Client: The target is a DUF600 family protein from Pseudomonadota, possibly one domain of a longer protein, and the binder is an antibody Fv. These are the two starting sequences.
Target: MTDIATTEQAYEVLGRAVNQFPASRAWDSAFGKFVVLNQMVSVQWGLMCDGAIDQKGASPPRVSIGDAMDAALFLRDDLLKTTGQRIWGLTFTLYPDGKFDIDYDYNRPAGYEETEETVDLSQALEDLQKQGIDVSKK
Starting design: VH: QVQLQQPGTELVNPGASLKMSCKTSGYTFTSYYIHWVKQTPGQGLEWIGAIYFGSGGTSYSQKFKGKATLTTDTSSSTAYMQLSSLTSEDSAVYYCARRRYSVLYYWGQGTSVTVSS VL: QIVLTQSPSSLAVSVGEKVTLSCKSSQSFPDNIEIYRSEAWYQQKSGRSPKLLLHWADVRDSGVPDRFTGSGSGTDFTLTISSVKAEDLAVYYCQQLIFVFPTFGGGTKLEIK

Computed backbone of the complex, before any changes:
Amino acid sequence: MTDIATTEQAYEVLGRAVNQFPASRAWDSAFGKFVVLNQMVSVQWGLMCDGAIDQKGASPPRVSIGDAMDAALFLRDDLLKTTGQRIWGLTFTLYPDGKFDIDYDYNRPAGYEETEETVDLSQALEDLQKQGIDVSKK
Amino acid sequence: QVQLQQPGTELVNPGASLKMSCKTSGYTFTSYYIHWVKQTPGQGLEWIGAIYFGSGGTSYSQKFKGKATLTTDTSSSTAYMQLSSLTSEDSAVYYCARRRYSVLYYWGQGTSVTVSS
Amino acid sequence: QIVLTQSPSSLAVSVGEKVTLSCKSSQSFPDNIEIYRSEAWYQQKSGRSPKLLLHWADVRDSGVPDRFTGSGSGTDFTLTISSVKAEDLAVYYCQQLIFVFPTFGGGTKLEIK
């Protein structure tokens, strides 16, 4: 469990998580694509190699995924507080030399309505499903 | 060292409202959530809701919507919960807890509320 | 609405015995998508607030003895105490946090014979 108090710490946490996705595969870049709706976070992992995306393979360890989601929430909240701009997601891209890019999504998803009202878990899961994220009960 | 300070005991009349405090200390920066949890004798822990200290945004369990109201005073680092229209069913220990990422890590000592008949 | 079902509701054991506590969630998620969720175990001794033992199902909090171990995935989680000590007398709660929404189990009361 990693404390996140600065944007630099958030970037380190994100980079550590993304770095674990490629494992032993060859890669030109690796990424985590985060969706952040209200207090709901999901992520999809991937790598690029020779112009092709590979999203198969094991996710990073659960602790690293959790830390990365906390980092995404931190960045959303920090940007809102410090700049007044709301993000709805981000893509963190890591390169083998340790450099990174972060691409913020400033566009509210089409058809998504968010309020300051009370949110329950059933509504939160339904909202993710409306955005194409499968959260079906088994 | 992070601490959450709550009043120890409240004895209140049925039909009254009660506003209880959770004063936080020992943490110098970053916005954070304060969660409120009810515990009745013989029952488990029951989540009431959460408030984000930075924005004042709230989330409530459906069961407690209309019963509990969460507010903050950022200048004093204090979160508040008001319970309305008290009945004997509201007699319980009420905890505030600070979420540290994925867990409720820091807990207050709890406020024991007794609603007298 | 998520329901966490703990079993047993109570048990009494002798010092040195192994115990396993079970927690079952009514909500499952597909393996192929990562959603913010955590499974935790708390210990609560009489008159005290809950104390974190494990998070992320199997990660011990700092200072938690290694006789406490966790396991599980999906809907089924366990807490194991490999050799119970007298000081382990407590109620144990599981918790699942999904996004910002914690749900608690009903608790398991552990008594020492």
What does the site look like?

Consultant: It combines a strand (M40 to W45), helices offering both greasy and acidic residues (V63, M69, D70, L73, F74, D77, L121, L125, L128), and loops near the two ends of the chain. VL supplies most of the starting contacts. Its E34 and Y36 pair backbone to backbone with target V43 and V41, its F99 and F101 cover the L121 helix, and its E39 forms a salt bridge with target R62. VH works around target M1 to D3 and D77. Residues are numbered sequentially along each chain. Everything here, structures and outcomes alike, is a model's prediction that no experiment has checked.

Client: The starting design is the reference, then. Design 1 makes one change in CDR-H3, VH R100→S. How does it fare?

Consultant: Computed binding stays about level, so the reference is unchanged. R100 forms a salt bridge with target D3, while S100 only grazes M1. Losing that charge pair seems to cost little here, though the contacts don't show what compensates.

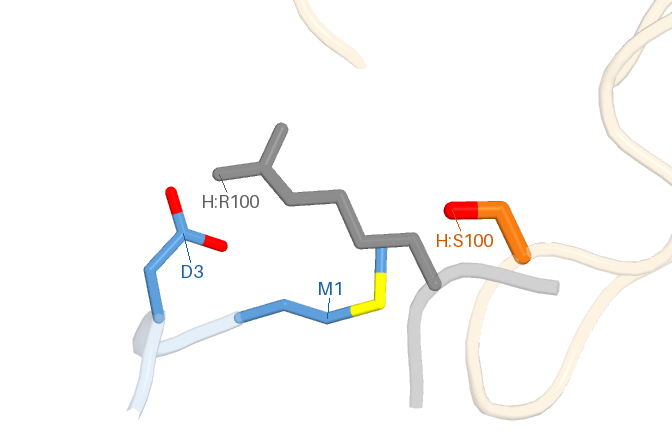
VH R100→S, with the old side chain in gray, the new one in orange, and target M1 and D3 in blue. Throughout, dashed lines are the polar contacts of just the one model drawn; the description keeps to bonds found in a majority of the models.

Client: Design 2 changes CDR-L1 of the starting design: VL I33→V.

Consultant: It is predicted to bind more tightly, and it becomes the reference. I33 rests against target I133; the smaller V33 touches I133, D134 and V135 only lightly. Elsewhere VH R100 now also leans on M1, and VL F101 loses A124. Those contacts don't clearly explain the gain, but the change stands alone, so the credit is its own.

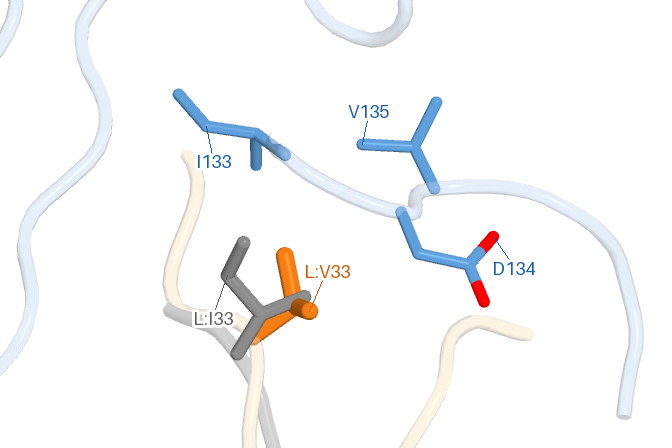
VL I33→V beside target I133, D134 and V135.

Client: Design 3 adds three VH changes to that: G57→S in CDR-H2, with V103→G and L104→I in CDR-H3.

Consultant: Predicted affinity is lower, and the reference stays. S57 keeps a light touch on target E116 and adds one on Q39. G103 gives up a faint contact with M1, and residue 104 has no steady contact before or after. Such small shifts don't account for the loss.

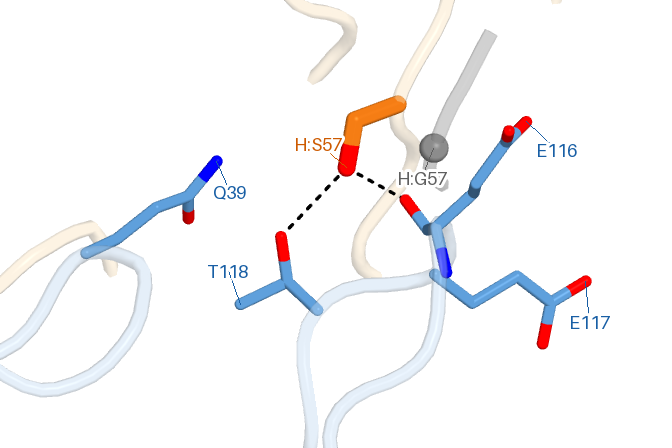
VH G57→S, from design 3, near target Q39, E116, E117 and T118.

Client: Design 4 returns to position 100 with a different residue, VH R100→G, on the reference carrying V33.

Consultant: This one is a predicted loss, so it is not kept. R100 packs against target M1 and bridges to D3; G100 merely brushes M1. VH Y101 also loses a hydrogen bond to the backbone of I4, although Y52 now packs on D77. The likely reason is the missing positive charge beside an acidic residue.

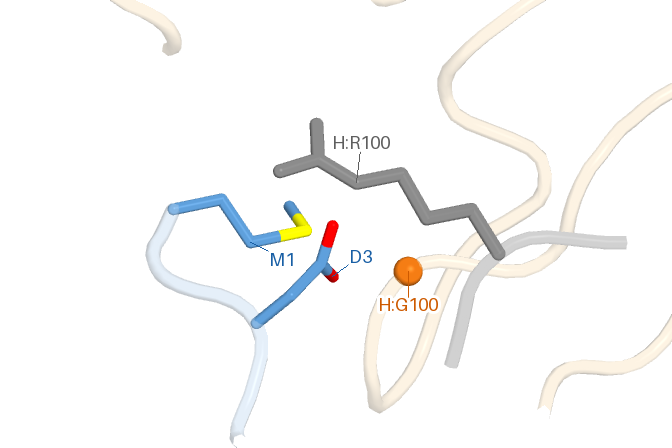
VH R100→G beside target M1 and D3.

Client: Design 5 pairs VH G57→S with L104→I and leaves V103 alone.

Consultant: The pair is predicted to bind much more weakly, and the reference holds. As in design 3, S57 gains only a slight touch on target Q39 and I104 reaches nothing steadily. The two changes together are enough for a loss without V103→G, but the contacts don't say why, or which one matters more.

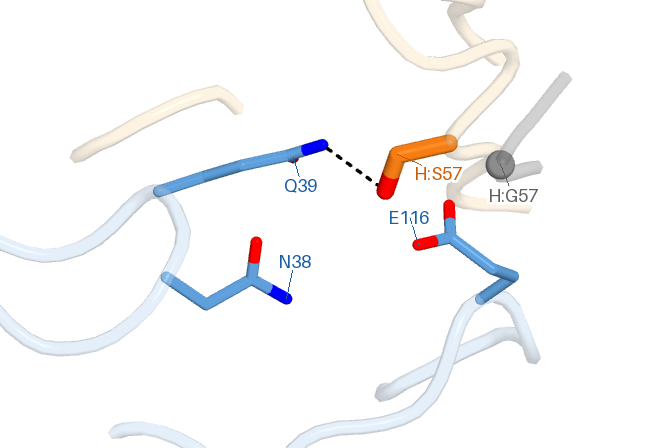
VH G57→S, from design 5, near target N38, Q39 and E116.

Client: Design 6 puts three VH changes together: G57→S, R100→G and L104→I.

Consultant: Computed binding goes up, and this becomes the reference. The direct contacts are faint: S57 with target T115 and E116, G100 with D3, I104 with M1. The larger shift is at Y101, which leaves M1 and T2, packs on L73 and F74, and makes a backbone hydrogen bond to D3. An aromatic ring against greasy helix residues may be what pays. R100→G alone lost, as did the other two as a pair, so the gain belongs to the combination.

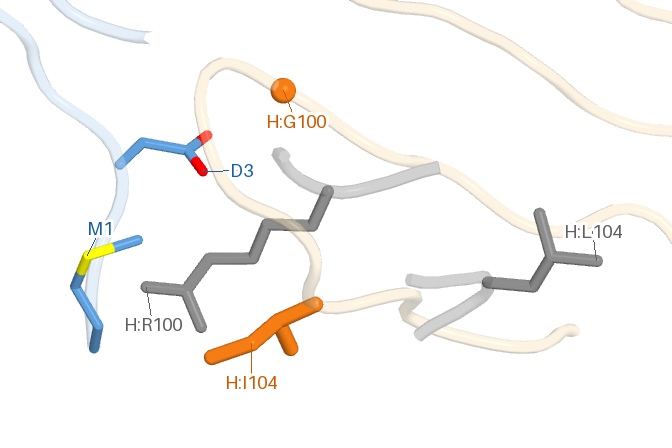
VH R100→G and L104→I, from design 6, beside target M1 and D3.

Client: Design 7 has VH F29→S in CDR-H1, VH V103→G, and VL I35→F in CDR-L1.

Consultant: It is predicted to destabilize the complex badly, and the reference stays. I35 lightly touches target V41, S42, M69 and V135, V103 grazes D70, and F29 touches nothing steadily. The model cannot place the changed design with confidence, so its new contacts can't be read. The larger ring at 35 may not fit, but three changes share the blame.

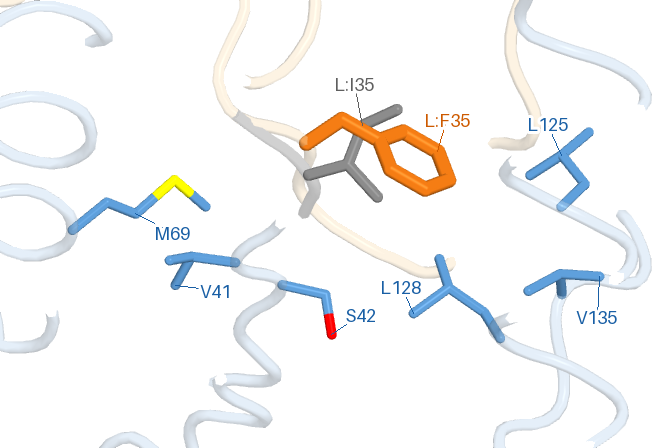
VL I35→F, from design 7, near target V41, S42, M69, L125, L128 and V135.

Client: Design 8 drops the CDR-H1 change and keeps VH V103→G with VL I35→F.

Consultant: A large predicted loss again, with no change of reference. The complex is still not placed confidently. F29→S is therefore not needed for the collapse, and crowding at VL 35 remains a plausible cause, not yet separated from V103→G.

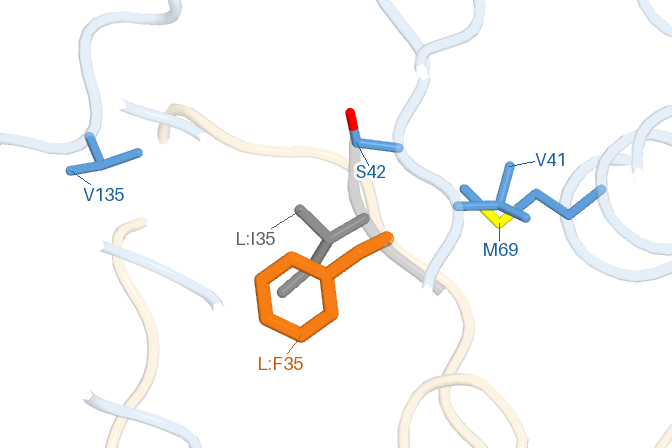
VL I35→F, from design 8, near target V41, S42, M69 and V135.

Client: Design 9 keeps VL I35→F but pairs it with P102→V in CDR-L3.

Consultant: Predicted affinity is far lower, and the reference stands. This time F35 is placed, and it packs on target S42, L128, I133 and V135, more firmly than I35 does. Yet VH Y101 loses its hydrogen bonds with D3 and D77. Residue 102 has no steady contact in either version. The bulkier ring may win local contact at the expense of the rest.

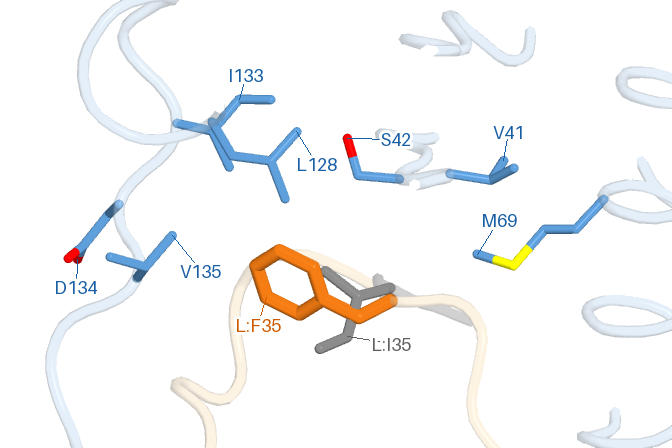
VL I35→F, from design 9, near target V41, S42, M69, L128, I133, D134 and V135.

Client: Design 10 makes two VH changes, F29→S and I104→K.

Consultant: This pair is predicted to stabilize the complex, and it becomes the reference. Neither new residue holds the target steadily; I104 had only brushed M1. VL V100 gains packing on Q39, while VH Y101 and S102 each lose a hydrogen bond to D3. The contacts don't explain the gain, and the two changes can't be separated.

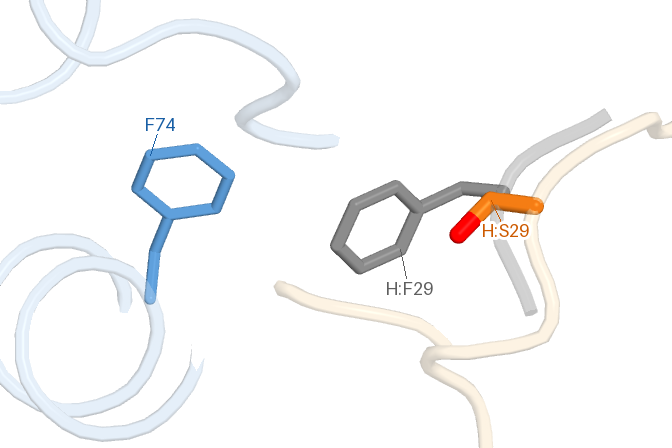
VH F29→S, from design 10, with target F74.

Client: Design 11 takes on VH Y101→R, VL P30→I and VL V33→N.

Consultant: Computed binding drops steeply, so the reference is kept. Y101 pairs with target I4 through the backbone, packs on L73 and F74, and hydrogen-bonds to D77; R101 just touches D70. I30 swaps V135 and S136 for D134 and K137, and N33 packs on I133. The whole binder also shifts. Trading an aromatic ring for a charged chain beside L73 and F74 probably hurts, though the changes came together.

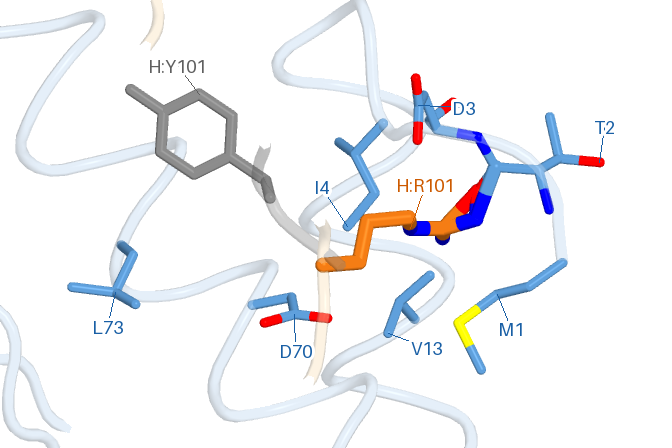
VH Y101→R, from design 11, near target M1, T2, D3, I4, V13, D70 and L73.

Client: Design 12 combines VH R99→Y in CDR-H3 with VL I35→Y and VL A57→W in CDR-L2.

Consultant: It is predicted to bind far more weakly, leaving the reference in place. The old residues touch the target lightly: R99 at D70, I35 at V41, S42, M69 and L128, A57 at R62. No reliable placement emerges for the new ones. All three put in a large aromatic, so crowding is a fair guess, but no single change can be blamed.

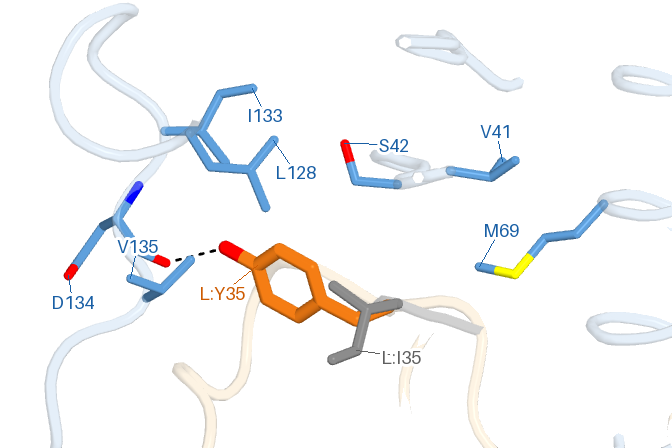
VL I35→Y, from design 12, near target V41, S42, M69, L128, I133, D134 and V135.

Client: Design 13 stays in VH: T58→R in CDR-H2, plus Y101→F and S102→A in CDR-H3.

Consultant: A large predicted loss, and the reference remains. R58 does gain a backbone pairing with target E116. But F101, lacking the hydroxyl, has no hydrogen bond to D77, and it also loses I4 and L73 while keeping F74. A102 moves from D3 to M1. The lost polar contacts probably outweigh the gain, with the blame shared.

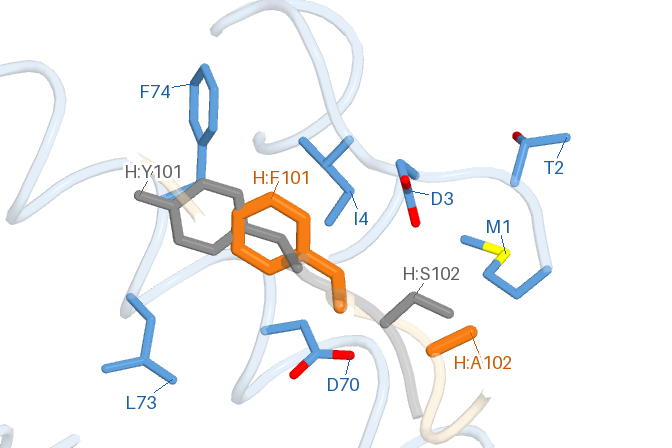
VH Y101→F and S102→A, from design 13, near target M1, T2, D3, I4, D70, L73 and F74.

Client: Design 14 makes three CDR-L1 changes: VL P30→K, V33→A and S38→A.

Consultant: Predicted affinity falls a long way, and the reference is not replaced. P30 packs on target V135 and S136, V33 lightly touches I133 to V135, and S38 grazes R62. The changed loop can't be placed reliably. A charged lysine suits V135 poorly, which may contribute, but nothing isolates it.

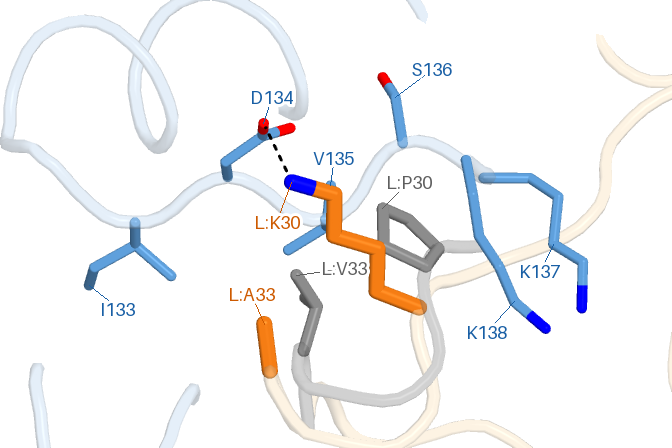
VL P30→K and V33→A, from design 14, near target I133, D134, V135, S136, K137 and K138.

Client: Design 15 joins VH S59→K in CDR-H2 to VL F29→L and Y36→H in CDR-L1.

Consultant: It is predicted to destabilize the complex severely, so the reference stands. All three old residues do real work: S59 hydrogen-bonds to target Q39, F29 packs on L125, and Y36 pairs with V41, packs on M69 and hydrogen-bonds to D70. The new versions have no trustworthy placement. Disturbing three working contacts at once is a likely cause, with no way to rank them.

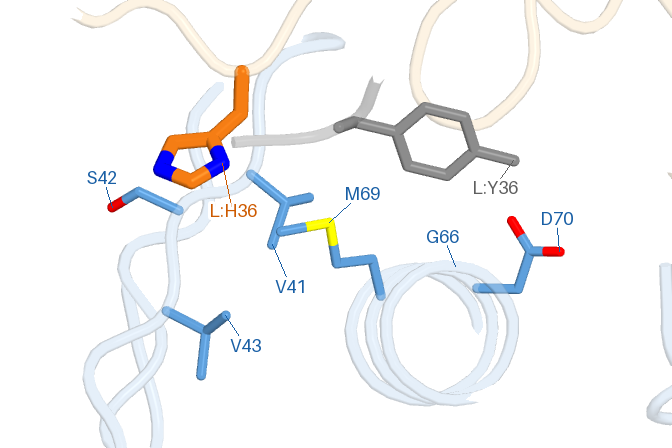
VL Y36→H, from design 15, near target V41, S42, V43, G66, M69 and D70.

Client: So which design comes out best overall?

Consultant: Design 10. It carries VH F29→S, G57→S, R100→G and L104→K, plus VL I33→V, and its predicted affinity is far higher than the starting design's.
Best design: VH: QVQLQQPGTELVNPGASLKMSCKTSGYTSTSYYIHWVKQTPGQGLEWIGAIYFGSGSTSYSQKFKGKATLTTDTSSSTAYMQLSSLTSEDSAVYYCARRGYSVKYYWGQGTSVTVSS VL: QIVLTQSPSSLAVSVGEKVTLSCKSSQSFPDNVEIYRSEAWYQQKSGRSPKLLLHWADVRDSGVPDRFTGSGSGTDFTLTISSVKAEDLAVYYCQQLIFVFPTFGGGTKLEIK

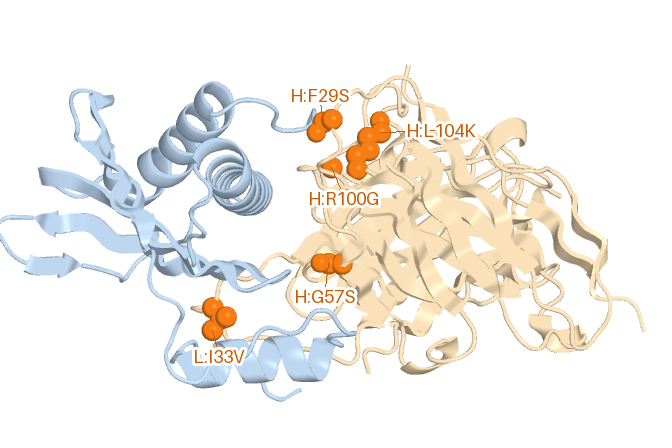
The whole complex of the best design, with the target in pale blue, the binder in pale orange, and the side chains that differ from the start as orange spheres.

Client: What does this target want from a binder?

Consultant: The predictions favor a CDR-L1 that pairs with the target strand through E34 and Y36, with Y36 also reaching D70. At VL 35 they favor isoleucine: every design with phenylalanine or tyrosine there falls far, though always alongside other changes. At VL 33, valine beats isoleucine in a clean comparison, while asparagine and alanine appear only in losing groups. Greasy VL side chains suit the helices: F29 on L125, W56 on V63, and I98, F99 and F101 around L121 to L128.

In VH, Y101 looks central, because it offers both a ring for L73 and F74 and a hydroxyl near D77. Arginine and phenylalanine there both come with large losses, again in groups. Charge is best matched: VH R98 with D3, VL E39 with R62. VL R37 sits near R62 with like charge, a possible weak spot that no design tests. VH 57, 100 and 104 depend on one another, so they are better judged together than one at a time. What to avoid, on these predictions, is added bulk at VL 35 and the loss of Y101's ring or hydroxyl.